# Fitting a minibinder to the acidic, partly hydrophobic surface of Immunity protein 50

The site considered here on Immunity protein 50, from Pseudomonas, mixes carboxylates with hydrophobic side chains across strands, loops and a helix. That is an awkward combination, because covering the greasy parts also takes water away from nearby charges, and a binder has to make up that cost.

The target sequence: MGLITVEVSIEDLPITPTLMWSGIPLFDVGDGIRLVDYCKNNNIAILGIEGFKVKGSKRVPDMDCIVDFSSSLNEMNFALKSIDASRAIIENMSGSGIMMEFVLVRV

The starting minibinder, 65 residues long: MSAIERFAERLERWWQEYREEAGSPEQREIAEERYRNPEVVTDPNGFTYRRFPLRELAEELYAEL

The predicted pose of the binder on its target:
Amino acid sequence: MGLITVEVSIEDLPITPTLMWSGIPLFDVGDGIRLVDYCKNNNIAILGIEGFKVKGSKRVPDMDCIVDFSSSLNEMNFALKSIDASRAIIENMSGSGIMMEFVLVRV
Amino acid sequence: MSAIERFAERLERWWQEYREEAGSPEQREIAEERYRNPEVVTDPNGFTYRRFPLRELAEELYAEL
């Protein structure tokens, strides 16, 4: 590693999550795209995305919506690359009913 | 603890939650193999990352990447 990464708290951002599940902000496809676009405009990188389907008061993990960018953290332009990949991934989930938890970092 | 280590812990928690909700024993066995052997994806920009494609929807999702 060699770089210090600092997790960005989503509660500090001017982005309203689709819902809060047990204190955890979750985003549907549309709100997730808004979050990703905010990250692009503010040089915030995405370390990973965890997908869930919400059924009543519980959430059920959906493995089709897990993405881990951390192995490429040291690549040049990681922030932009993780953002571009995230946007493409989320756009392909349209209509799926997936809720997403994001891990955001500054590199 | 680094953000990378925290994310790794979130992935493990995610996996344990999935295991509790997974359907048949056959689905659980397939899911465990895919969790342990994530797919490495290279996007059109040459950016490499890992995905955990455990359901049939992944085929259509990957075809568009």

All structures and outcomes here are computed predictions, and none comes from an experiment. The starting design has no well-defined position on the target. Each candidate is made from the best design so far, which we call the parent, and the mutations are always in the binder.

## R13->A/L65->Q

The binder with R13->A/L65->Q should bind the target about as avidly as the parent. This candidate can be placed on the target, but A13 finds no lasting partner and the terminal Q65 only grazes target K55. Neither offers much to the interface, and we keep the starting design.

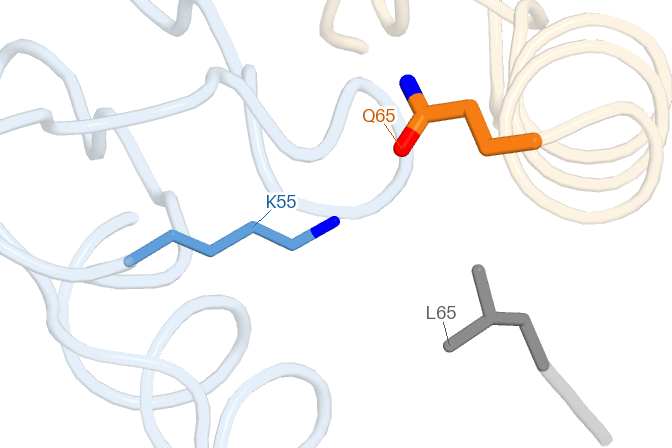
L65->Q near target K55, with the old binder superimposed on the new pose, the old side chain in gray, the new one in orange and the target residue in blue. Each close-up shows one of several predicted models, with close polar atoms joined by dashes; the text follows the consensus of the predictions, so the two can differ.

## R13->F/N45->K

Judged against the parent, the R13->F/N45->K variant's predicted hold is neither firmer nor looser. The first helix trades a charge for a ring, and a loop gains a charge. Neither design docks convincingly, so there are no contacts to interpret, and the parent stays.

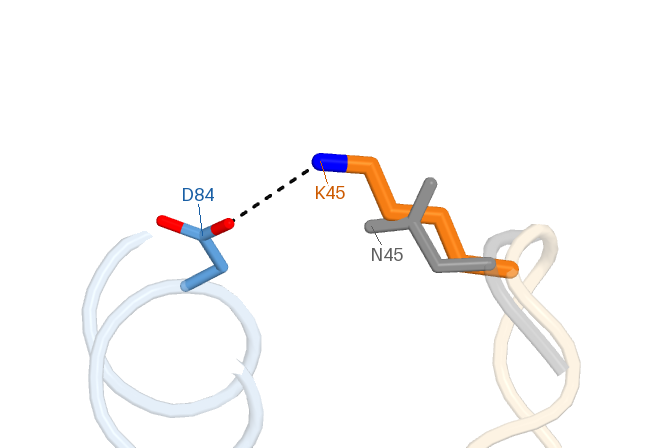
N45->K, shown with target D84.

## R10->Y/F47->Y

R10->Y/F47->Y is predicted to leave us with a weaker binder. It removes a positive charge from the first helix and adds a hydroxyl to a ring on the second strand. Without a reliable pose before or after, we cannot say which matters, and both are dropped.

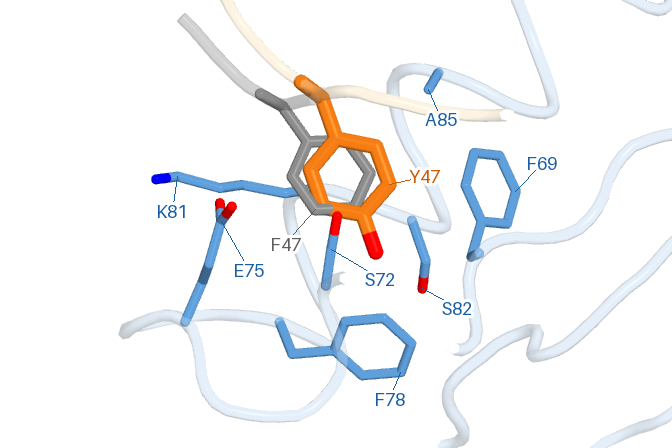
F47->Y, shown with target F69, F78, K81, A85 and their neighbours.

## I4->E/F7->Y/R55->S

With I4->E/F7->Y/R55->S, the binder is expected to bind more avidly than the parent. A defined complex now appears. Binder Y7 lies against target L47, G48, E50, D68 and V103, and hydrogen bonds to E50 and the backbone of V67. Binder E4 rests on target S70 and S71, while S55, in a loop, hydrogen bonds to target D64 through both backbone and side chain.

Tyrosine suits such a mixed patch, since its ring covers nonpolar surface while its hydroxyl satisfies a carboxylate. Still, the three mutations arrive together and share the credit. This candidate becomes the parent.

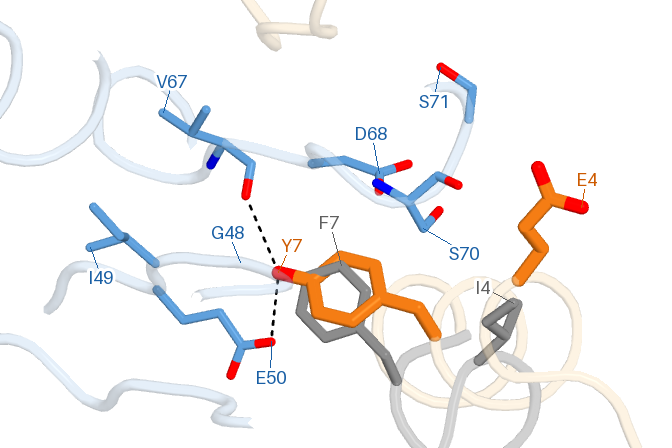
F7->Y and I4->E, shown with target G48, I49, E50, V67, D68, S70 and S71.

## Y18->G/R50->Y

Compared with the parent, the Y18->G/R50->Y variant has a looser modelled hold, and its placement becomes uncertain. In the parent, Y18 covers target P61 and M63, and R50 pairs backbone to backbone with target D68 while also forming a salt bridge to it. Glycine gives up the packing and tends to destabilize a helix, and tyrosine cannot replace the charge. Either could explain the loss, and neither is kept.

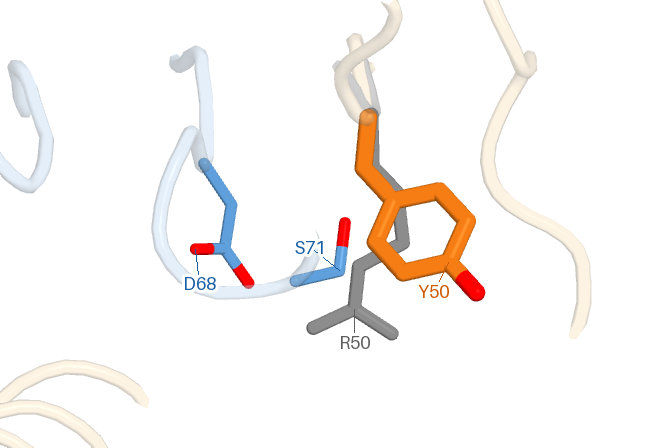
R50->Y, shown with target D68 and S71.

## F47->W

F47->W makes for a weaker binder in the prediction, with no dependable pose. The parent's F47 reaches from the second strand into a pocket lined by target F69, S72, E75, F78, K81, S82 and A85. This mutation stands alone, so the loss belongs to it. The pocket probably fits a plain phenyl ring too closely to accept an indole, which would also agree with the earlier setback involving tyrosine. F47 stays.

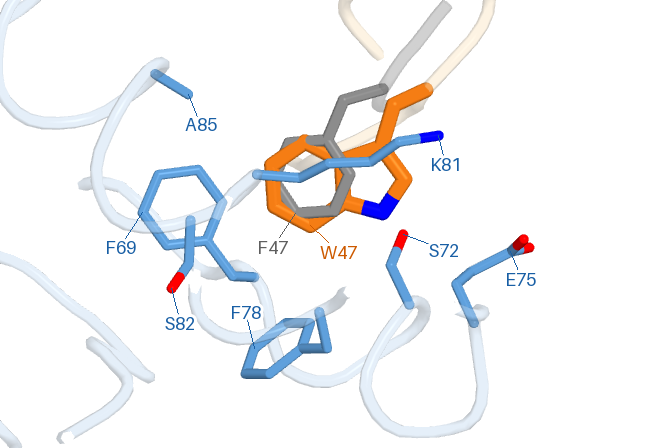
F47->W, shown with target F69, S72, E75, F78, K81, S82 and A85.

## T48->D/F52->L/S55->K

The binder carrying T48->D/F52->L/S55->K is expected to bind less avidly than the parent, and it no longer settles on the site. All three positions had partners: T48 bonds through its backbone to target S72, F52 covers target M63 and I66, and S55 bonds to target D64. Lysine might look attractive beside an aspartate, but it may be too long to reproduce serine's close hydrogen bond. The effects cannot be separated, and the parent stands.

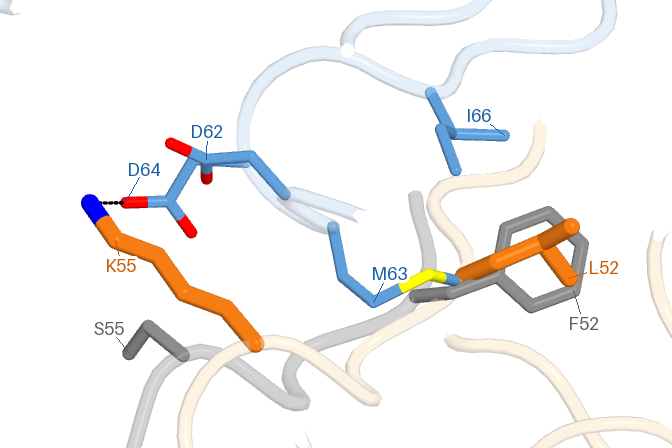
S55->K and F52->L, shown with target D62, M63, D64 and I66.

## R10->K/F47->E

Judged against the parent, the computed grip of R10->K/F47->E is looser, and the docking is unresolved. The parent's R10 forms salt bridges with target E50 and E101, an arrangement easier for a broad guanidinium than for lysine's single amine. Glutamate at 47 would put a charge between target F69 and F78, where the phenyl ring sat. Both are plausible costs, and we discard the pair.

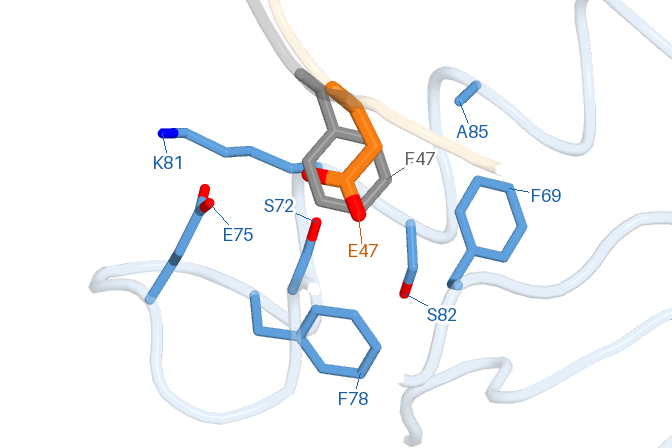
F47->E, shown with the target pocket around F69, F78 and A85.

## Y49->V/F52->V

Y49->V/F52->V leaves a binder predicted to be weaker, again without a clear pose. In the parent, Y49 lies across target V67, F69 and I89, and F52 covers target M63 and I66. Valine is hydrophobic too, but it probably lacks the reach to cover these patches. Both rings remain in the parent.

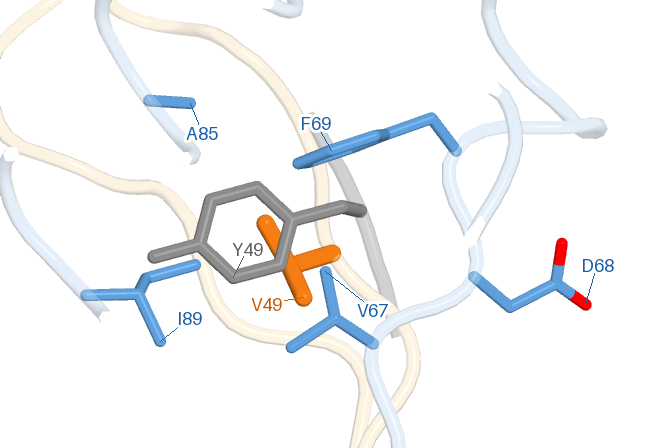
Y49->V, shown with target V67, D68, F69, A85 and I89.

## E17->W/F52->K/S55->Y

The E17->W/F52->K/S55->Y binder should, by prediction, bind less avidly than the parent, and it cannot be placed reliably. Binder E17 only brushed target R59 and P61, so the more evident liabilities lie in the loop. Lysine brings a charge to target M63 and I66, and tyrosine brings bulk where serine fitted against target D64. That reading is an inference, and none of the three goes forward.

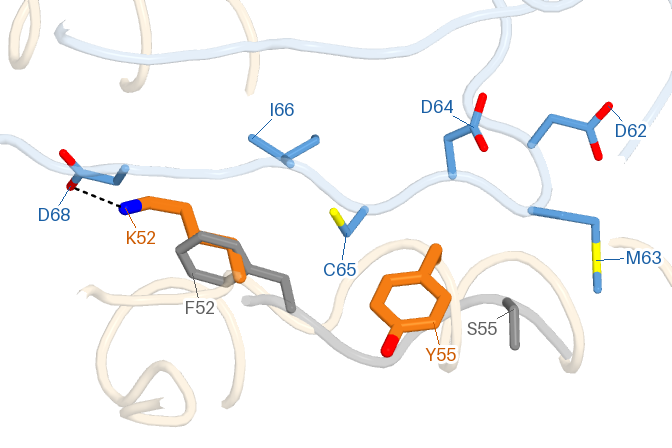
F52->K and S55->Y, shown with target D62, M63, D64, C65, I66 and D68.

## E4->A/Y7->R/W14->I

Set beside the parent, the E4->A/Y7->R/W14->I variant's predicted hold is about the same. Binder R7 occupies much of the tyrosine's site, keeps the bond to the backbone of target V67, and forms salt bridges with target E50 and D68. A4 makes only glancing contact. I14 loses tryptophan's hydrogen bond to target E50 but still lies against target E50 and F52, and binder E17 gains a salt bridge to target R59. Gains and losses seem to balance, so the parent is retained.

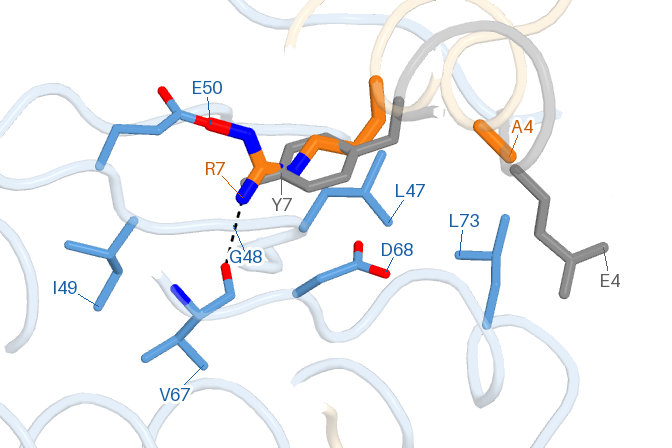
Y7->R and E4->A, shown with target L47, G48, I49, E50, V67, D68 and L73.

## W14->L/R51->A

W14->L/R51->A yields an about equally good binder in the model. Leucine keeps contact with target E50 and F52, giving up the indole's hydrogen bond and its contact with target R59. Binder position 51 only skims the target as either arginine or alanine. Elsewhere, binder E17 again pairs with target R59, and binder Y62 bonds to target D62. The tryptophan looks replaceable, but a tie does not change the parent.

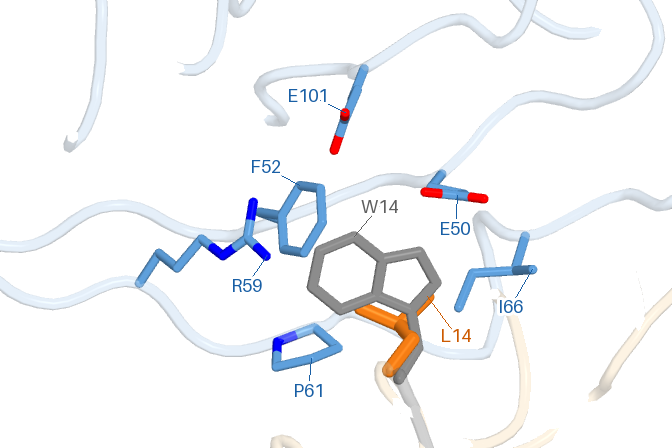
W14->L, shown with target E50, F52, R59, P61, I66 and E101.

## L54->V/L61->F

The binder with L54->V/L61->F is predicted to bind more avidly than the parent. The local contacts do not explain why. V54 touches target M63 and bonds through its backbone to target D64 just as leucine did, and F61, in the third helix, loses leucine's contact with target V60 without finding a steady replacement.

The binder may be seated a little differently. Its Y7, L11 and W14 gain contacts with target S70, I66 and P61, respectively, while its F52 lets go of target M63 and D64. Both mutations are carried forward.

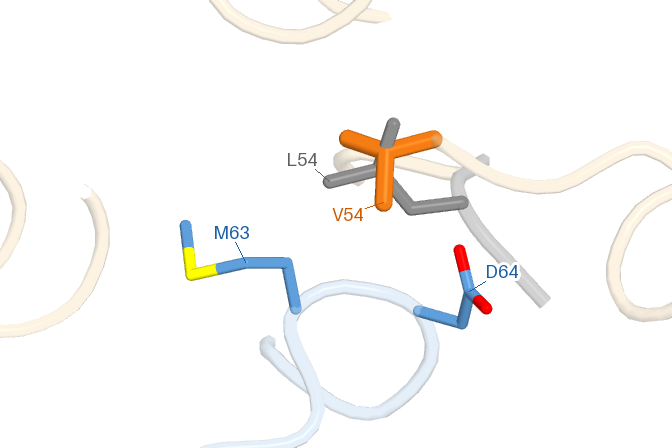
L54->V, shown with target M63 and D64.

## W14->L/Y49->F

Judged against the parent, the W14->L/Y49->F variant's modelled hold is firmer. L14 lies against target E50, F52, P61 and I66, covering most of the tryptophan's site without its hydrogen bond. F49 meets the same target V67, F69 and I89 as the tyrosine did, and binder F52 regains target M63.

Removing a hydroxyl from that nonpolar patch could lower the cost of burial. W14->L appeared earlier in a tie, but with a different partner and parent, so Y49->F cannot take sole credit. Both enter the parent.

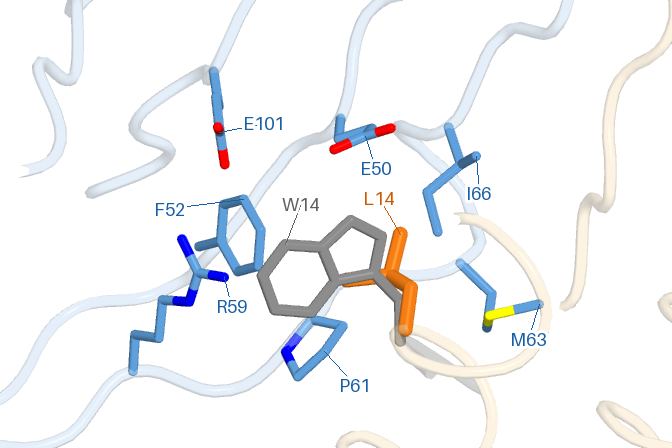
W14->L, shown with target E50, F52, R59, P61, M63, I66 and E101.

## Y7->F

Y7->F leaves a far weaker binder in the prediction. The ring still lies against target L47, G48, E50, D68 and V103, but the hydrogen bond to E50 and the contact with S70 are gone. Only a hydroxyl has been removed, which makes this a clean comparison. A covered carboxylate probably needs a polar partner here, which tyrosine and arginine can supply and phenylalanine cannot. We keep Y7.

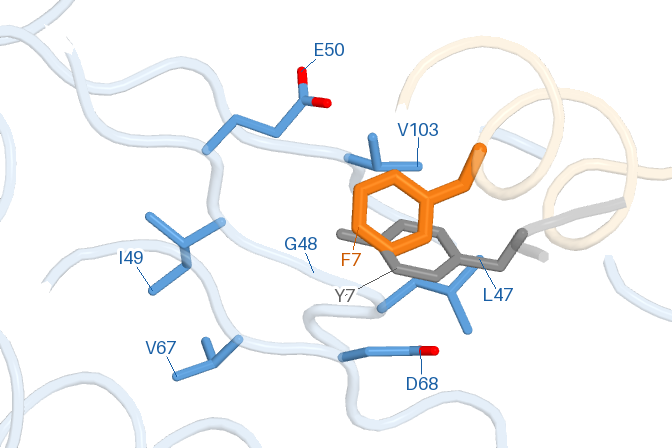
Y7->F, shown with target L47, G48, I49, E50, V67, D68 and V103.

## R51->A

With R51->A alone, the binder is expected to bind more avidly than the parent. Here the arginine had bonded to the backbone of target D64 and leaned on target V67, whereas alanine scarcely reaches target I66 and V67. The gains appear in the binder's third helix, where A58 now meets target D64 and F61 meets target I89 and N92.

Removing the long side chain may let that helix settle closer, at the price of a few contacts elsewhere. The earlier tie involving R51->A lacked F61, so the benefit may depend on that background. This candidate becomes the parent.

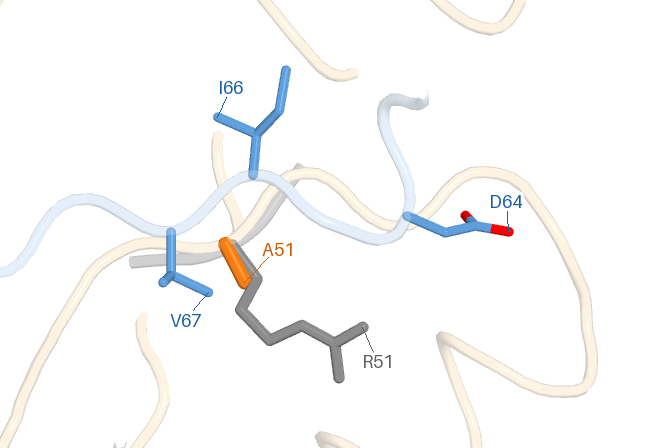
R51->A, shown with target D64, I66 and V67.

## A3->H/L14->K/N45->R

Against the parent, the predicted hold of A3->H/L14->K/N45->R is far looser. New polar contacts do form: H3 bonds to the backbone of target T5, K14 to the backbone of target G51, and R45 pairs with target D84. However, K14 loses leucine's contact with target F52 and brings a charge to a site that has accepted tryptophan, isoleucine and leucine. Partly burying that charge is a plausible cost, though the other mutations may contribute. The parent is unchanged.

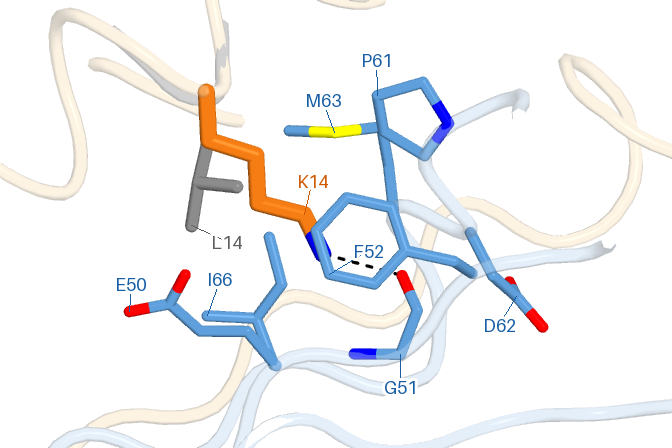
L14->K, shown with target E50, G51, F52, P61, D62, M63 and I66.

## The design with I4->E/F7->Y/W14->L/Y49->F/R51->A/L54->V/R55->S/L61->F

The best design overall is the candidate made by the single R51->A mutation. It is predicted to bind far better than the starting design, and its interface is modelled with confidence.

Its sequence: MSAEERYAERLERLWQEYREEAGSPEQREIAEERYRNPEVVTDPNGFTFRAFPVSELAEEFYAEL

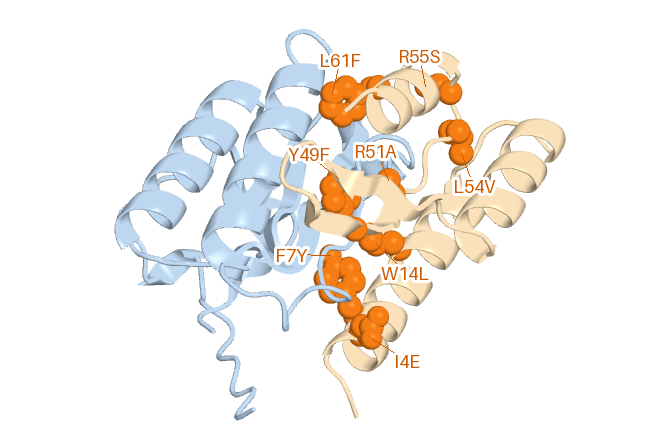
The whole final complex, with the target in pale blue, the binder in pale orange and the side chains that differ from the start as orange spheres.

On the binder's first helix, the predictions favor polar partners for the target's acids. Position 7 needs a hydrogen bond donor for target E50, with tyrosine the best supported, and R10 bridges target E50 and E101. Position 14 appears to prefer a hydrophobic side chain against target F52, and Y18 covers target P61 and M63.

On the second strand, they favor plain phenyl rings at 47 and 49, both against target F69, and arginine at 50 to pair with target D68. In the following loop, binder F52 and V54 cover target M63, and a small polar S55 bonds to target D64. Alanine at 51 is favored in the setting where binder F61 can reach target I89 and N92.

The clearest things to avoid are removing the hydroxyl of Y7 and enlarging F47 to tryptophan. With less certainty, because those mutations came in groups, the predictions also argue against a charge at binder positions 14, 47 or 52, smaller aliphatic side chains at 49 or 52, and a long or bulky residue at 55.